# Mutating a nanobody against a Blastopirellula cupin domain protein

The target is a cupin domain protein from Blastopirellula.

Target sequence: MDIFNLDEVPAFTTKDSSEIRELLSHRNSAIRQQSLAEARIPIGRQTIAHYHKKTEEIYYITQGTAEMKIDGEVQSVTVGDAIAIPPGATHQITNTGAVELRLLCCCAPPYEDHDTVLLED

Starting nanobody, numbered sequentially along the chain: QVQLAESGGGLVQAGGSLRLSCAASGRDYTAAAMGWFRQAPGKERDFVAGIDIFNGDTYYADSVKGRFTITRDNYKNTLYLQMDSLKPEDTAVYYCKGAFKSRRRSSALDVWGQGTLVTVSS

The predicted pose of the binder on its target:
């Protein structure tokens, strides 16, 4: 049985100071068609704007409040919100709140770096 | 709808203390996180301190760590900012901000207070 706890999974710190923890994927379990990670974004910071070529993504907010931008549309989100991100949709989330932003990222097909196109210049 | 009301601002000498209060009122909303921001003359609104309502974790800007303390009174639904060892650079309008969930809406409601002026004289 493949069971992983957030406290046992190594975090990777990105250029935008967010921390990513891959909880379940084809890399560490029997799961093949999706992946699950946690992202943490510091106060006043944002992810790099990007899109996925084939992967659809769900963000589920577990802590804090943020501004979610998808293809130019902007909405405020907070704990308990689920956000659908279709393939090809450019998205960026900004921590606009007063606490660390935490969210789960579900990807299907699984997250892959080569499927991700960053729009940072 | 949710309303936030700040109080406790004023004029204080450097090295002095103030306590800001932020009272939240309204129904059909649940708070997720609350915090304080400030806007100095000619500057953008900056983060000061925050508290997560569910786990109680606190967050501070580096410029105020060790001098400011954020607390919340769950019974009174009131957020506090204790400001000690005040400096002239702390002079700003201080805003309370809350993120609230509505039972009737799918999206979060960001609420700001009207602001309270803090002036720290040298």
């Amino acid at each position: 049985m493949d069971i992983f706890n957030l406290d046992e999974v190594p975090a990777f710190t990105t250029k935008d100071s967010s921390e990513i923890r891959e909880l379940l994927s084809h890399r560490n379990s029997a799961i093949r068609q999706q992946s699950l990670a946690e992202a943490r974004i510091p106060i006043g910071r944002q992810t790099i704007a990007h899109y996925h070529k084939k992967t659809e993504e769900i963000y589920y907010i577990t802590q804090g409040t943020a501004e979610m931008k998808i293809d130019g549309e902007v909405q405020s989100v907070t704990v308990g919100d689920a956000i659908a991100i279709p393939p090809g949709a450019t998205h960026q989330i900004t921590n606009t709140g007063a606490v660390e932003l935490r969210l789960l990222c579900c990807c299907a097909p699984p997250y892959e770096d080569h499927d991700t196109v960053l729009l940072e210049d | 709808q949710v309303q936030l009301a700040e109080s406790g601002g004023g004029l204080v000498q450097a090295g002095g203390s103030l306590r800001l209060s932020c009272a939240a009122s309204g129904r059909d909303y649940t708070a997720a996180a609350m915090g304080w921001f400030r806007q100095a003359p000619g500057k953008e609104r900056d983060f000061v301190a925050g508290i997560d309502i569910f786990n109680g974790d606190t967050y501070y800007a580096d410029s105020v760590k060790g001098r400011f303390t954020i607390t919340r009174d769950n019974y009174k639904n009131t957020l506090y900012l204790q400001m000690d060892s005040l400096k002239p650079e702390d002079t700003a309008v201080y805003y309370c901000k809350g993120a609230f969930k509505s039972r009737r809406r799918s999206s979060a409601l960001d609420v700001w207070g009207q602001g309270t002026l803090v002036t720290v004289s040298s």

All structures and binding effects described here are computed, and none has been measured.

## 1. Y59N/S107L

Y59N/S107L is predicted to bind far more weakly than the starting design, which remains the template. In CDR2, Y59 lies against target I43, V99 and E100 and hydrogen-bonds to target Q63, while S107 in CDR3 only grazes target S76. The variant cannot be placed reliably on the target. Losing the aromatic ring is the likelier cause, since asparagine covers much less surface, but the mutations are not tested separately.

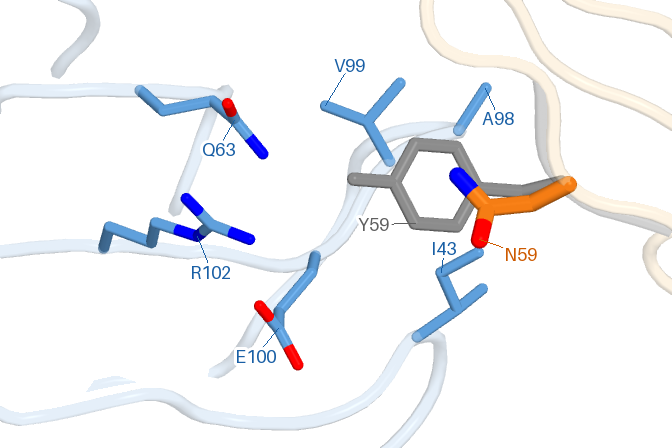
Y59N near target I43, Q63, V99 and E100, with the old side chain gray, the new one orange and target residues blue. Here and below, any dashes link polar atoms that lie close in one sampled model; the text follows the consensus of the predictions, so the two can differ.

## 2. N55R/K97T

N55R/K97T comes out about level in the prediction, and the template stays. In CDR2, R55 gives up the asparagine's hydrogen bond to target Q63 and brings a positive charge near target R102. In CDR3, the shorter T97 loses the lysine's hydrogen bond to the target T96 backbone. Other CDR3 contacts with target S76 and V77 also lapse. These changes look unfavorable, so they do not explain the even result.

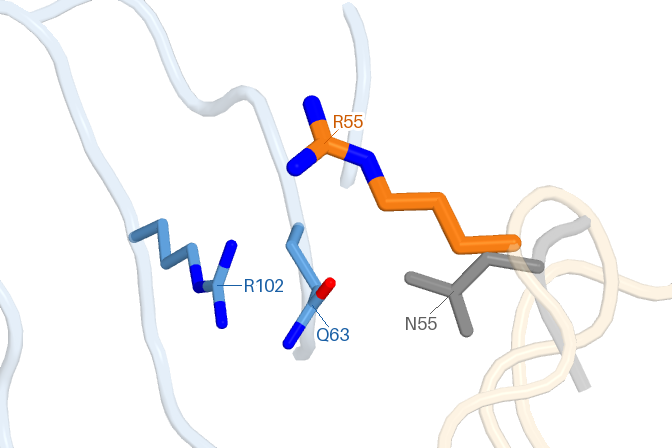
N55R beside target Q63 and R102.

## 3. A33D/D57E

A33D/D57E is expected to enhance affinity and becomes the template. In CDR1, D33 keeps the alanine's packing against target V99 and adds hydrogen bonds to target T65 and the target A98 backbone. In CDR2, D57 has no lasting partner, whereas glutamate, one methylene longer, forms a salt bridge with target R102. Either gain, or both, may outweigh the loss of binder D110's hydrogen bond to target S76.

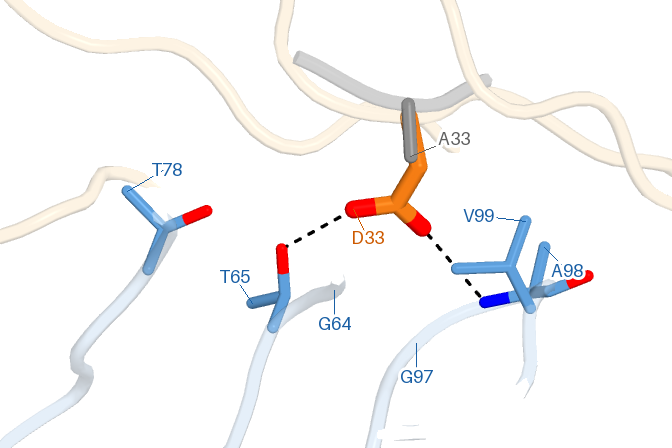
A33D with target G64, T65, A98 and V99.

## 4. K101R/D110L

The CDR3 pair K101R/D110L is predicted to bind more tightly and is carried forward. R101 preserves the lysine's salt bridge to target D81, though not its packing against target T78. D110 only skims target T65 and T96, while leucine settles against T65. Binder D33 also gains contact with target G64. Leucine may suit the threonine's methyl group better than a carboxylate does, but the credit cannot be divided.

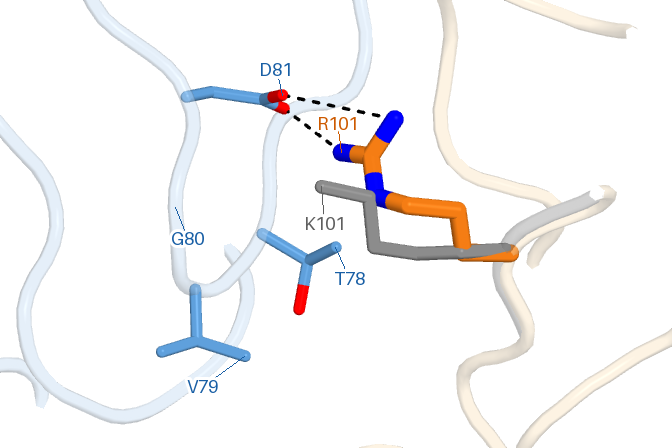
K101R alongside target T78 and D81.

## 5. A99G/F100Y

A99G/F100Y comes out ahead in the prediction, so both CDR3 mutations join the template. A99 rests against target T65, which glycine hardly reaches. F100 has no stable contact, and tyrosine only brushes target T78. A backbone hydrogen bond between binder A108 and target S76 disappears. The contacts do not account for the gain, although glycine might let the loop adopt a less strained shape.

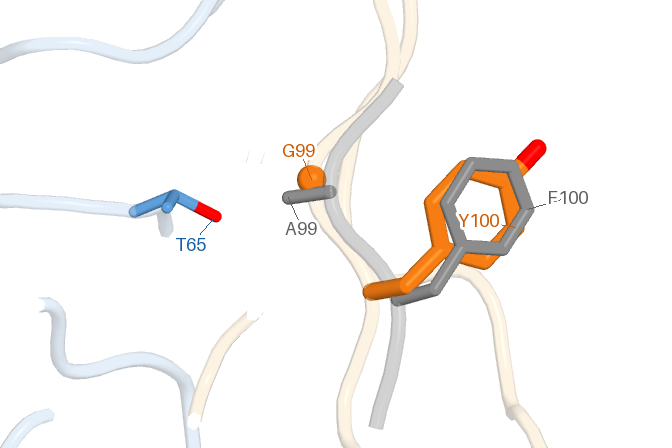
A99G and F100Y with target T65.

## 6. D33Y/G50S

By the model, D33Y/G50S is far less likely to bind, and it is dropped. In the template, D33 fits against target G64 and V99 while hydrogen-bonding to target T65 and A98. G50 in CDR2 lightly touches target A98 and V99. No dependable binding arrangement emerges for the variant. Both mutations add bulk beside the same target loop, so crowding is plausible, as is a cost for removing the carboxylate.

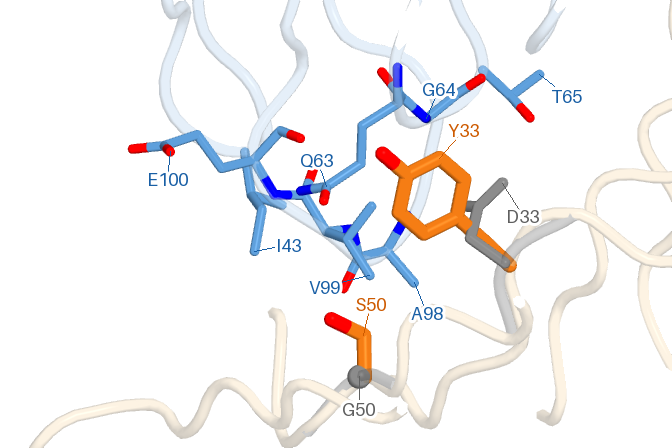
D33Y and G50S laid onto the template's pose, near target T65, A98 and V99.

## 7. D33H/K97Y

D33H/K97Y is predicted to destabilize the complex greatly, leaving the template unchanged. H33 retains the aspartate's hydrogen bonds and extends its packing to target T65, G97 and A98. Y97, like the lysine, bonds to the target T96 backbone, and it also leans on target G97 and A98. The contacts alone do not explain the decline. The original charges may matter, or the rings may fit only with strain.

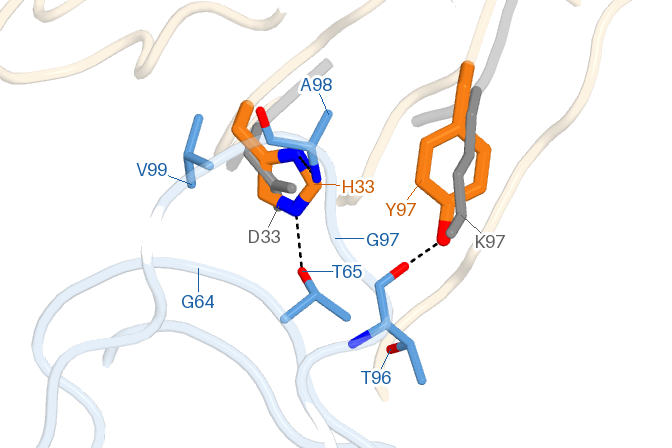
D33H and K97Y with target T65, T96, G97 and A98.

## 8. D33V/Y59L

D33V/Y59L falls far behind in the prediction and is not kept. Its position on the target is uncertain, so only the old contacts offer clues. Valine's side chain cannot replace D33's hydrogen bonds to target T65 and A98. Leucine lacks both the hydroxyl Y59 offers target Q63 and the flat ring that covers target I43 and V99. Hydrophobicity alone appears insufficient for this pair of sites.

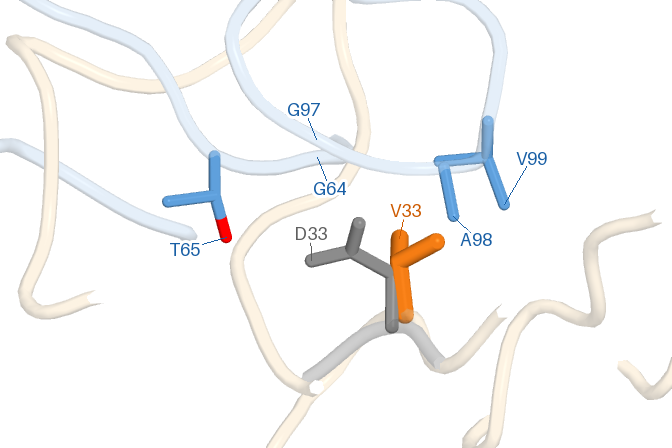
D33V overlaid on the template's pose, with target T65, A98 and V99.

## 9. G50I/Y100F

G50I/Y100F is expected to reduce affinity sharply, so the template stands. The model finds no convincing way to seat this variant. Y100F removes a hydroxyl from a residue that scarcely meets target T78, restoring the phenylalanine that earlier templates accommodate. Suspicion therefore falls on G50I, whose branched side chain probably has no room beside target A98 and V99.

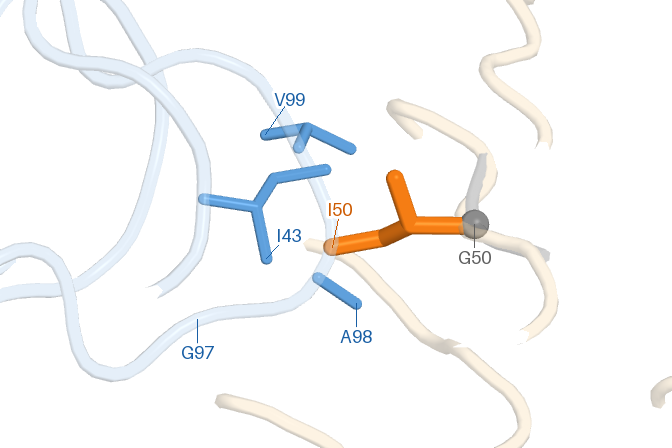
G50I laid onto the template's pose, beside target I43, A98 and V99.

## 10. D33I/A108V

D33I/A108V is predicted to bind more weakly and is set aside. I33 holds none of the aspartate's contacts, whereas V108 in CDR3 lies along target strand residues S76, V77 and T78 just as alanine does. Elsewhere, binder M34 gains packing against target T65, and binder R101 loses contact with target T78. The missing interactions at position 33 are the most evident explanation, though valine may contribute.

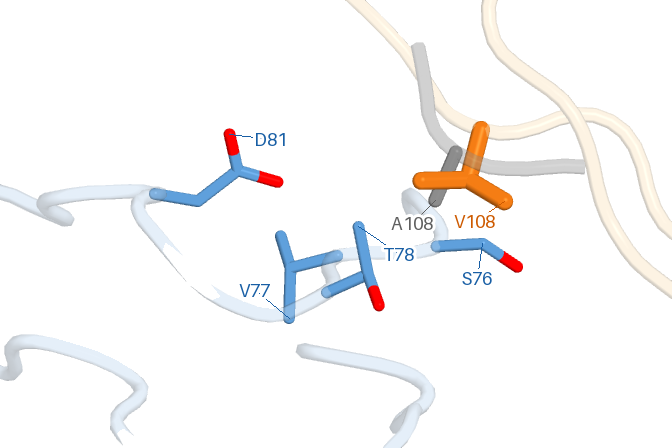
A108V with target S76, V77 and T78.

## 11. A32Y/L110E

Predicted affinity is about unchanged for A32Y/L110E, which is not adopted. In CDR1, Y32 turns the alanine's glancing contact with target T78 and V79 into packing, but binder F54 loses its hold on V79. L110 rests on target T96 in the current template. E110 packs against target T65 and S76 and hydrogen-bonds to target S76 and T96, yet sits near negatively charged target E67. Gains and costs may cancel at both sites.

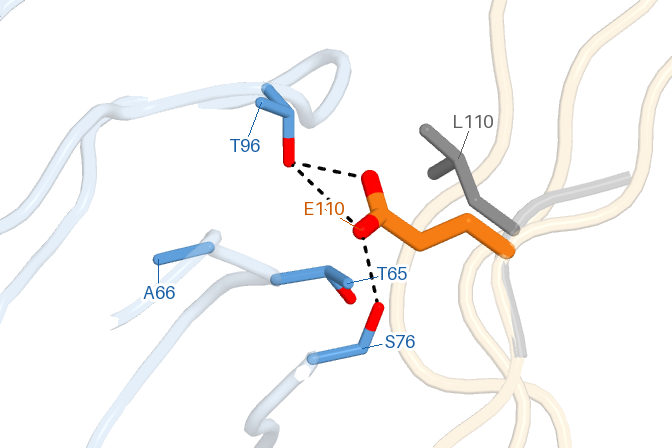
L110E among target T65, S76 and T96.

## 12. A32K/S106G

A32K/S106G is predicted to bind about as tightly as the template, which is retained. Like tyrosine, K32 reaches target T78 and V79 while binder F54 loses V79, suggesting that the two binder positions compete for one patch. In CDR3, S106 has no persistent contact, and glycine merely grazes target D81. A new hydrogen bond from binder R101 to the target T78 backbone brings no evident net benefit.

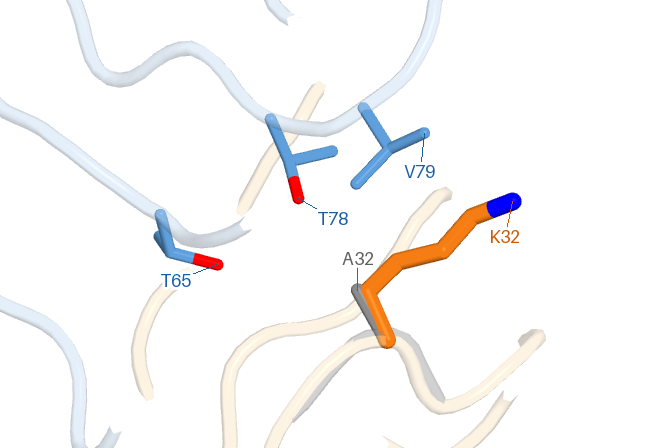
A32K near target T65, T78 and V79.

## 13. D52S/R105T

D52S/R105T comes out neither ahead nor behind in the prediction and is not carried forward. In CDR2, S52 keeps the aspartate's packing against target Q63 and adds a hydrogen bond to it. CDR3 position 105 makes no sustained contact as either residue, and binder R101 again bonds to the target T78 backbone. The added hydrogen bonds may simply replace ones to water.

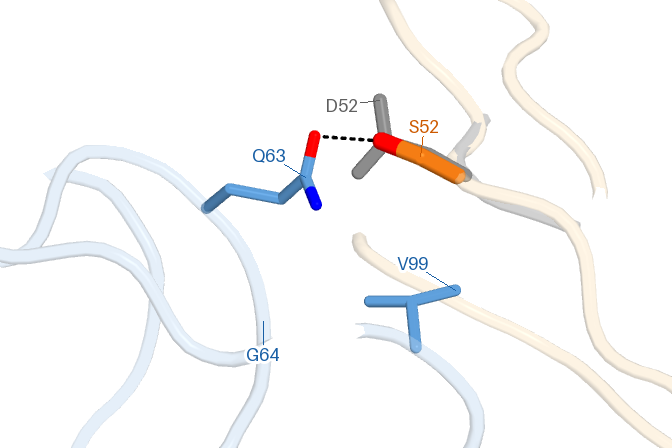
D52S with target Q63, G64 and V99.

## 14. G35Y/E57W

G35Y/E57W is much less likely to bind, according to the model, and is discarded. In the template, G35 in CDR1 just reaches target A98, and E57 pairs with target R102. The variant has no trustworthy placement. Tryptophan cannot form that salt bridge, and tyrosine may collide with the target loop, so either mutation could be responsible.

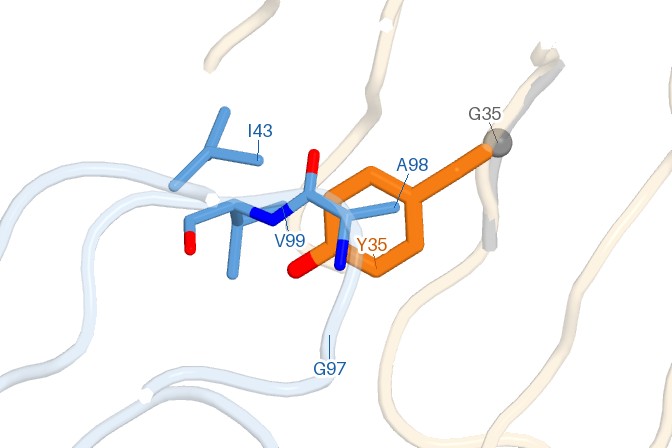
G35Y overlaid on the template's pose, near target G97, A98 and V99.

## 15. Y59R/S106D

Y59R/S106D is expected to reduce affinity, and the template is kept. R59 still lies against target E100 and gains a salt bridge to it. However, it loses the tyrosine's contacts with target I43, V99 and Q63 and approaches positively charged target R102. Binder position 106 remains unengaged. The new ion pair apparently cannot repay the lost packing and hydrogen bond.

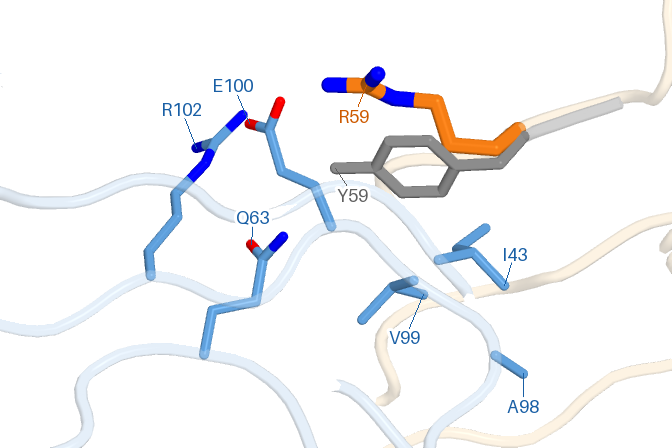
Y59R with target I43, Q63, V99, E100 and R102.

## The best design

The best design comes from variant 5 and carries A33D/D57E/A99G/F100Y/K101R/D110L. It is predicted to bind far more tightly than the starting nanobody, and its interface is modelled with confidence.

Final sequence: QVQLAESGGGLVQAGGSLRLSCAASGRDYTAADMGWFRQAPGKERDFVAGIDIFNGETYYADSVKGRFTITRDNYKNTLYLQMDSLKPEDTAVYYCKGGYRSRRRSSALLVWGQGTLVTVSS

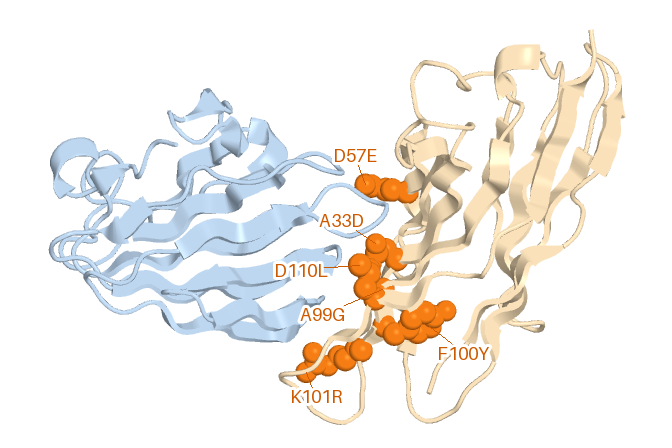
The whole final complex, with the target pale blue, the binder pale orange and side chains that differ from the start as orange spheres.

## What this target wants from a binder

The predictions favor a close fit around the target loop from T96 to E100, secured by polar contacts with neighboring strands. At binder position 33 they prefer a compact aspartate that hydrogen-bonds to target T65 and the A98 backbone. At binder position 59 they prefer tyrosine, which covers target I43 and V99 while bonding to target Q63. Long, charged binder side chains supply salt bridges, E57 to target R102 and R101 to target D81.

Nonpolar binder residues provide further packing: framework F47 on target I43 and A98, F54 on target V79, A108 along target S76 to T78, and L110 on target T96. Binder D52, N55 and K97 also make contacts, but tolerate some replacements.

Because mutations come in pairs, the warnings about single positions are inferences. The predictions favor keeping binder G35 and G50 free of bulk, avoiding rings or branched hydrophobic residues at 33, and preserving Y59. They do not reliably reward extra contacts, particularly those that displace an existing one or bring like charges together.